# Nanobody substitutions against RsfS

The target is the ribosomal silencing factor RsfS from Eubacteriales bacteria.

Target sequence: MNEKELSKKITGALIDKKGVDIVEIHVGSLTTLADYFILATGTSDRHMQTLADSVEEKMDEVGIAPRNNEERKNTSWILLDYGDVVVNIFDEDSRKLYNLERLWADGDIVRIEELIKEHDN

Starting nanobody: QVQLQESGGGLVQAGGSLRLSCAASGYTFSFAIMGWYRQAPGKEREFVAAILDSGHTGYADSVKGRFTISRDNAKNTVYLQMNSLKPEDTAVYYCAAITWRGSVNVYWGQGTQVTVSS

Computed backbone of the complex, before any changes:
Amino acid sequence: MNEKELSKKITGALIDKKGVDIVEIHVGSLTTLADYFILATGTSDRHMQTLADSVEEKMDEVGIAPRNNEERKNTSWILLDYGDVVVNIFDEDSRKLYNLERLWADGDIVRIEELIKEHDN
Amino acid sequence: QVQLQESGGGLVQAGGSLRLSCAASGYTFSFAIMGWYRQAPGKEREFVAAILDSGHTGYADSVKGRFTISRDNAKNTVYLQMNSLKPEDTAVYYCAAITWRGSVNVYWGQGTQVTVSS
């Protein structure tokens, strides 16, 4: 499965559980860590867990587990590492503080929510 | 255990320069973000600049073009060169290191005061 297909499944899982401010950043030219970083914001600790669980469930349907399968320690920033795609789920304060969009500003940024709204016409 | 120590803060006149240093121990630069954040009195802590182990950097809009983040792997140290300082840059500056192994861990330094007089 290529990285674009992984990213599409993951962003779909986040959209299905109403993740806020979903962003895909193509970072393959900037780092060897991944090809895509996906960012999302949860409105509560429970919502963040629901977003993470949705991603894990969707990826399990295609037989893919995250490489970081340890218990989540940080309740403000959840990371799911799928190799070519890394998922980052924040609370609102952590999203602003760590500001990964500014760190990765030289990457190609796509706001998936906007594209879906266009299709709902 | 990761430990971070900032230095280089102080009082400077507007238009002046300072260089902040952050020495890290027990830290690997692989897959880690090191960065500078600041907190002015009565405000929330905010992002200033960050650097990856690959050398890729990012800056807040308010400091871009004036501040430069860099690192020296031999000294396990990250720097923030601050030029053309403004009174609005007055804050406590914190170094942070972010690990990405297994789970996200964020380590903070104790902070160093930067005061820019008009």

The site spans strands bearing W77 and L79, a helical region including L97, Y98 and L103, and a loop from L30 to L33. Numbering is sequential along each chain, with no antibody scheme. All structures and binding effects here are computed rather than measured. Each candidate is compared with the working design, the best so far.

## V to F at position 104

Q: What would you expect this CDR3 substitution to do to binding?

A: Strengthen it, the prediction says. Like valine, phenylalanine rests against target W77 and L79, perhaps covering them more fully, and its backbone adds a hydrogen bond to target E70. Binder S54 also bonds to the target's L30 backbone. F104 joins the working design.

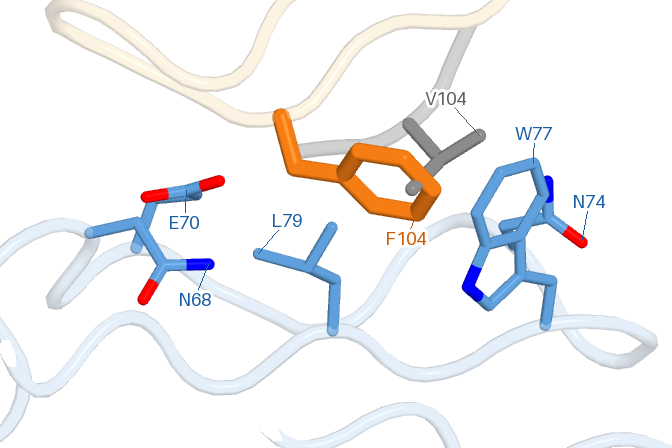
V to F at position 104 near target E70, W77 and L79, with the old side chain gray, the new one orange and target residues blue. In every panel, a dashed line is a polar contact in that particular model; the text goes by what most predictions agree on, which may be fewer bonds.

## F to L at position 104

Q: Where does leucine stand relative to the working design?

A: About level in predicted binding. It keeps the contacts with target W77 and L79 but loses the E70 bond, suggesting that neither that bond nor a ring is essential. F104 stays.

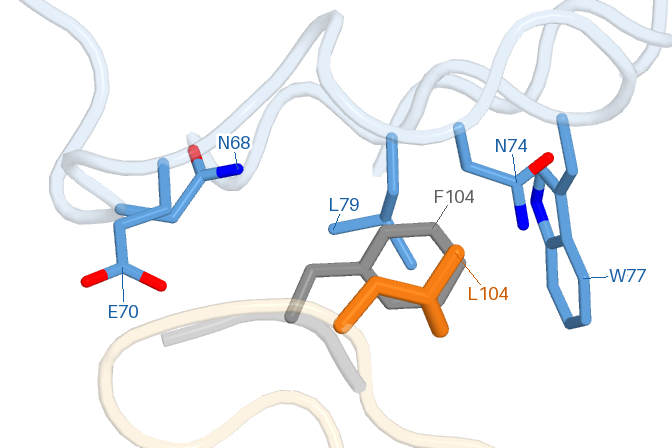
F to L at position 104, near target W77 and L79.

## F to E at position 104

Q: Does binding get better or worse with glutamate?

A: Far worse, as modelled. Glutamate holds no lasting contact with the target. Its charge probably makes it costly to bury against target W77 and L79. F104 stays.

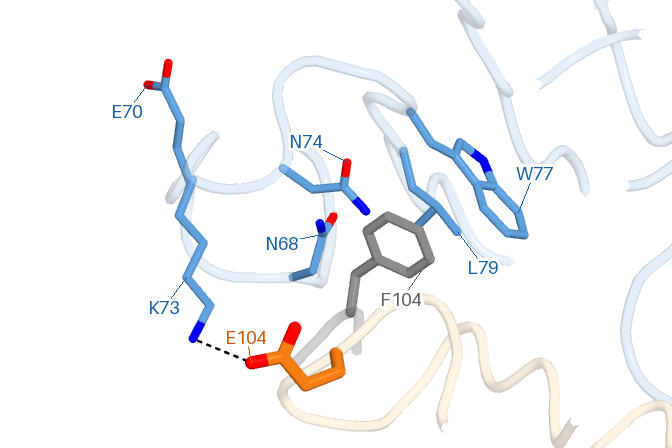
F to E at position 104, near target E70, W77 and L79.

## D to R at position 53

Q: What should this CDR2 charge reversal do to binding?

A: It is predicted to weaken it. Aspartate only grazes target T31 and L33, arginine finds no stable partner, and binder S54 loses its bond to the target's L30 backbone. The longer, positive side chain may unsettle its neighbour. D53 stays.

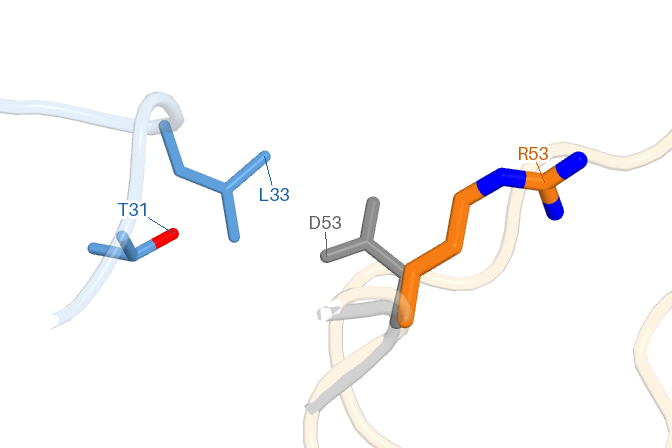
D to R at position 53, near target T31 and L33.

## S to D at position 54

Q: Where does this CDR2 candidate stand?

A: Ahead in predicted binding. Serine bonds to the target's L30 backbone, whereas aspartate lies against target T31 and hydrogen-bonds to both T31 and the T32 backbone. This fuller engagement of the loop plausibly explains the gain. D54 is carried forward.

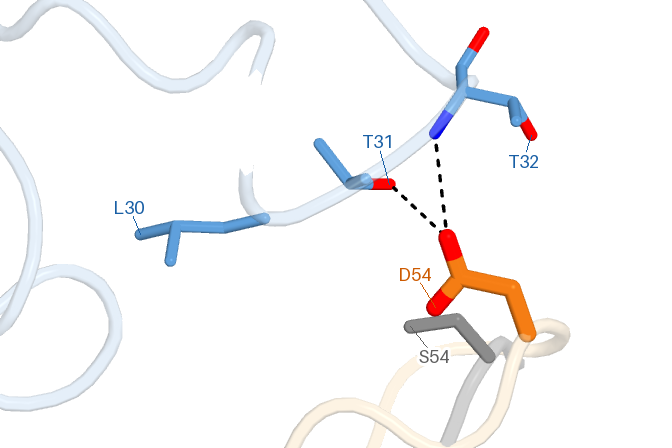
S to D at position 54, near target L30, T31 and T32.

## L to V at position 52

Q: Is binding better or worse with a shorter side chain at this CDR2 position?

A: Better, by prediction. Valine touches the same target residues as leucine: L33, L103 and W104. New hydrogen bonds join binder D54 to target T32 and binder W108 to target Y98, so the smaller residue may let the surfaces settle together. V52 is carried forward.

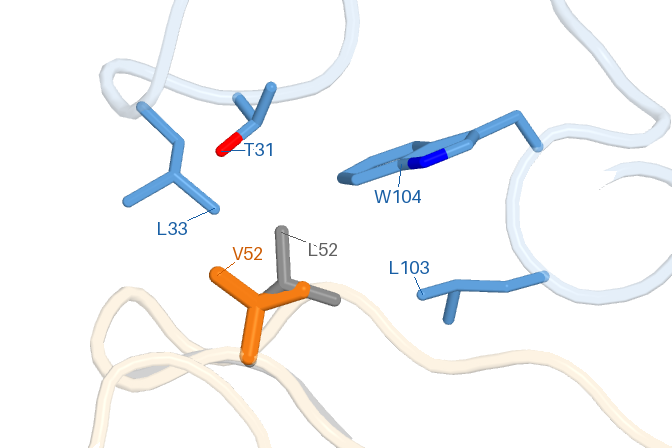
L to V at position 52, near target L33, L103 and W104.

## F to L at position 104, alongside V52 and D54

Q: What would you expect leucine to do in this updated setting?

A: Little to predicted binding. Contact with target W77 and L79 persists. CDR3 gains hydrogen bonds, including to target E70 and D81, while binder W100 loses touch with target F37 and binder W108 loses its Y98 bond. These changes may offset each other. F104 stays.

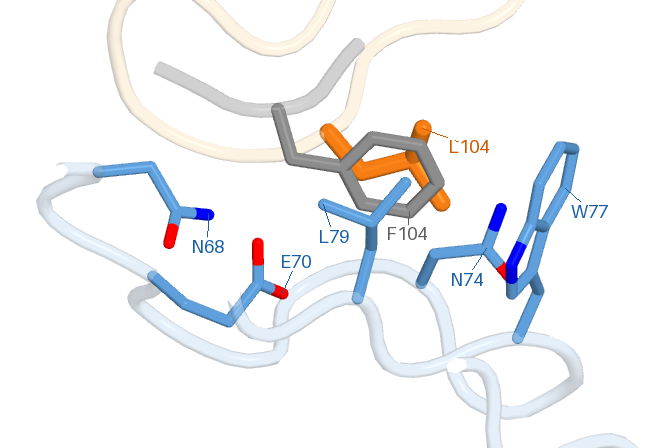
F to L at position 104 in the updated design, near target E70, W77 and L79.

## F to V at position 104

Q: Where does a return to valine stand?

A: About level, as computed. Valine still meets target W77 and L79, and its backbone bonds to target N74. Phenylalanine's earlier advantage thus seems to depend on the surrounding sequence, though the contacts do not show why. F104 stays.

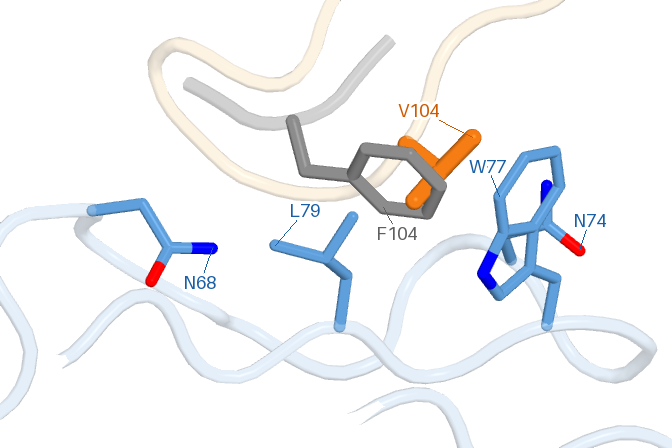
F to V at position 104, near target N74, W77 and L79.

## V to T at position 52

Q: Does the nanobody hold the target more tightly or more loosely with threonine?

A: Neither, the prediction says. Threonine has nearly valine's shape and keeps its contacts with target L33, L103 and W104. Size seems to matter more here than an added hydroxyl. V52 stays.

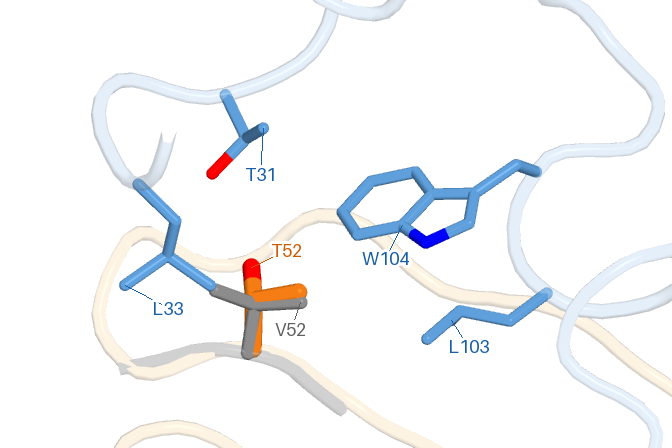
V to T at position 52, near target L33, L103 and W104.

## D to Q at position 54

Q: What should a neutral amide here do to binding?

A: Predicted binding hardly moves. Glutamine gives up the packing against target T31 and the T32 backbone bond, but still hydrogen-bonds to both threonines. A negative charge appears unnecessary. D54 stays.

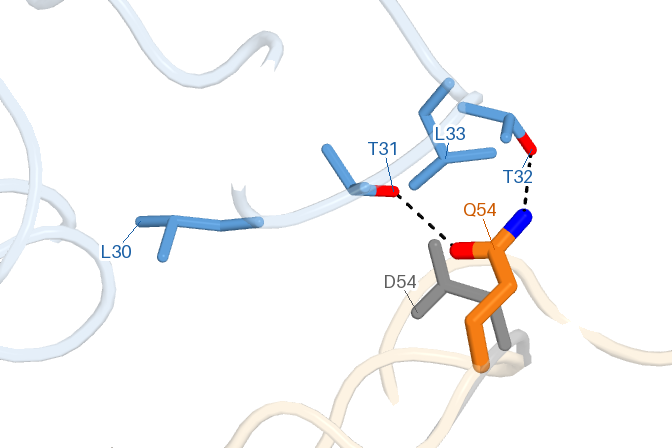
D to Q at position 54, near target T31 and T32.

## G to W at position 58

Q: Where does this CDR2 candidate stand against the working design?

A: Far behind in predicted binding. Glycine just brushes target R102 and L103, while tryptophan presses against target L103 and W104 and bonds to the L103 backbone. However, binder I33 loses target L103, binder A32 loses L33, and binder Y37 loses Y98. The bulky ring probably displaces better contacts than it makes. G58 stays.

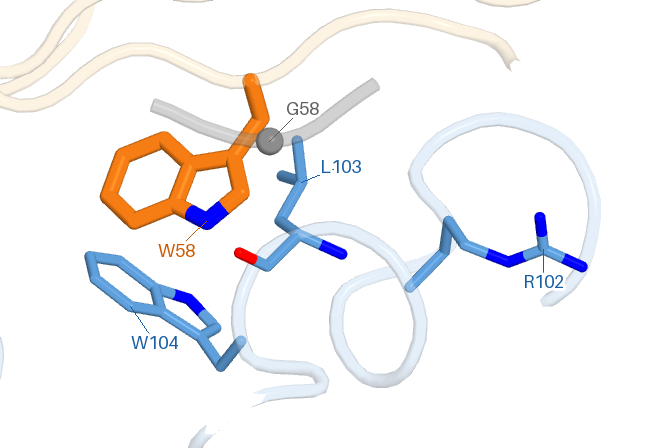
G to W at position 58, near target R102, L103 and W104.

## V to F at position 106

Q: Is binding better or worse with a ring at this CDR3 position?

A: Worse, as modelled. Valine touches both target W77 and Y98, but phenylalanine keeps only Y98, and binder W108 loses its hydrogen bond to that tyrosine. The ring may be too large for the space. V106 stays.

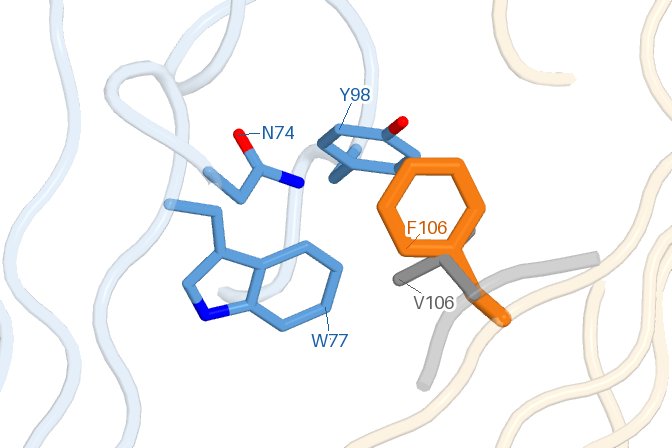
V to F at position 106, near target W77 and Y98.

## D to E at position 54

Q: What would you expect a longer acid to do?

A: Next to nothing to predicted binding. Glutamate reproduces all of aspartate's contacts with target T31 and T32, so the loop seems to tolerate the extra length. D54 stays.

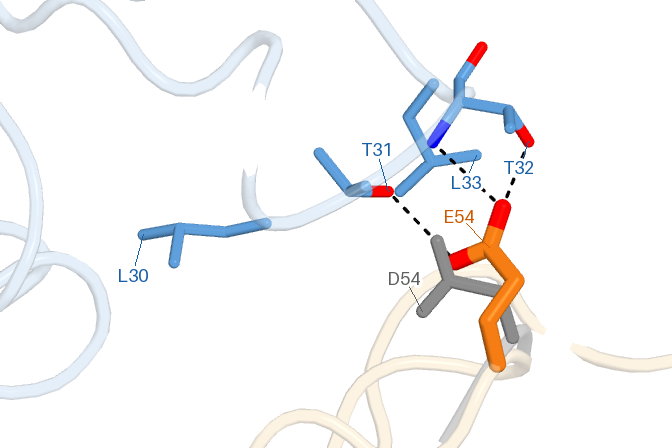
D to E at position 54, near target T31 and T32.

## V to Y at position 52

Q: Where does tyrosine stand relative to the working design?

A: Far behind, by prediction. It retains valine's three target partners and adds a hydrogen bond to target W104. Yet binder D54 loses its packing against target T31 and both bonds to T32. The large ring probably pushes CDR2 away from that loop. V52 stays.

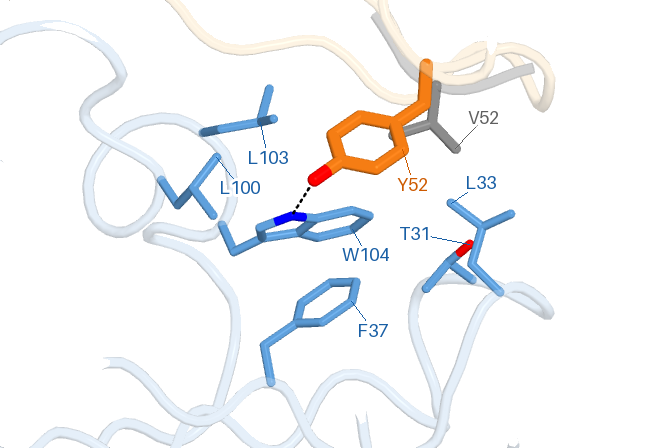
V to Y at position 52, near target T31, L33, L103 and W104.

## Y to D at position 59

Q: Does binding improve or decline with this CDR2 substitution?

A: Neither, as computed. Tyrosine has only slight contact with target R102. Aspartate bonds to that arginine through its own backbone, with no salt bridge, so its charge seems to go unused. Y59 stays.

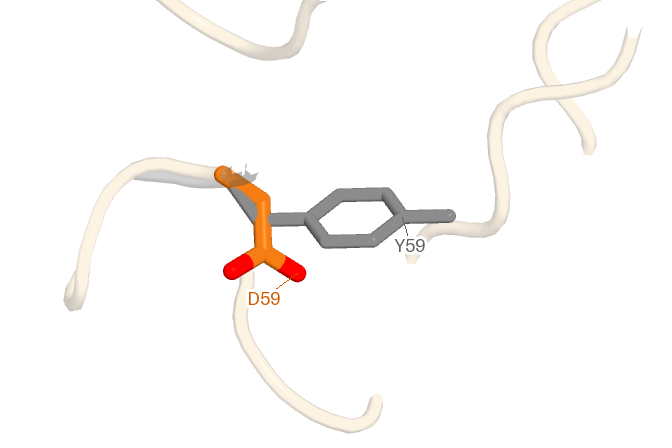
Y to D at position 59, with no target residue near enough to draw.

## Y to N at position 59

Q: What should asparagine do to binding?

A: Very little, the prediction says. The same backbone bond to target R102 replaces tyrosine's slight contact, suggesting that this side chain matters little to the interface. Y59 stays.

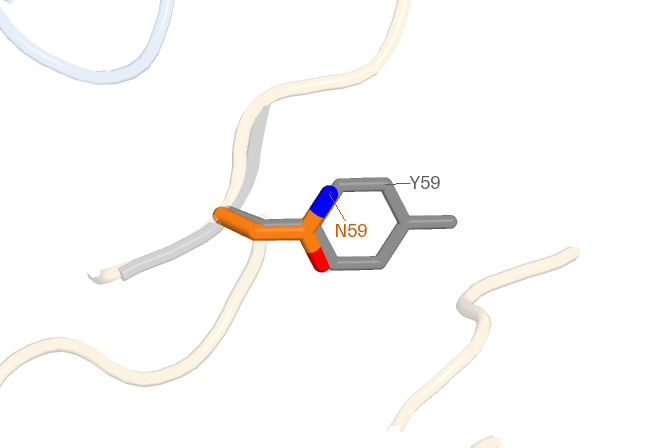
Y to N at position 59, with no target residue near enough to draw.

## The resulting design

The best design overall carries V to F at position 104, S to D at position 54 and L to V at position 52. It is predicted to bind far better than the starting nanobody, with a confidently modelled interface.

Final sequence: QVQLQESGGGLVQAGGSLRLSCAASGYTFSFAIMGWYRQAPGKEREFVAAIVDDGHTGYADSVKGRFTISRDNAKNTVYLQMNSLKPEDTAVYYCAAITWRGSFNVYWGQGTQVTVSS

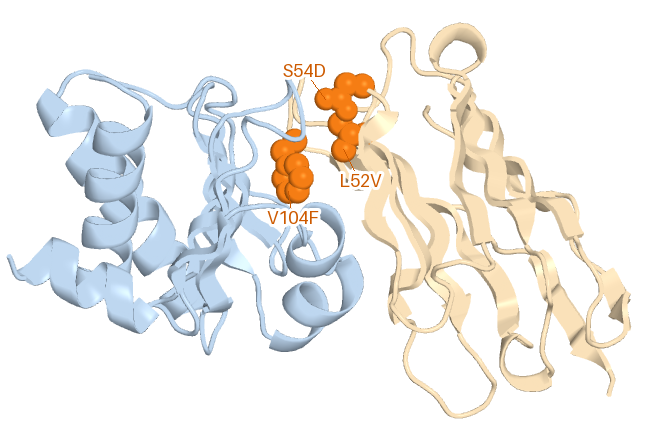
The whole final complex, with the target pale blue, the binder pale orange and side chains that differ from the start as orange spheres.

## What RsfS wants from a binder

The predictions favor a largely hydrophobic interface with hydrogen bonds along the threonine loop. Binder position 104 needs a nonpolar side chain against target W77 and L79, with F, L and V comparable in the final setting. Position 52 suits compact V or T against target L33, L103 and W104. Position 54 suits D, E or Q, each hydrogen-bonding to target T31 and T32. Position 59 tolerates Y, D or N.

Other modelled contacts go untested by substitution. Binder W100 covers target L33, F37 and L79, and binder H56 meets target L103 and W104. In the framework, Y37 and W108 lie against target L97 and Y98, while D61 forms a salt bridge with target R102.

The predictions argue against glutamate at binder position 104, arginine at 53, and large rings at 52, 58 and 106, where the added bulk appears to cost neighbouring contacts.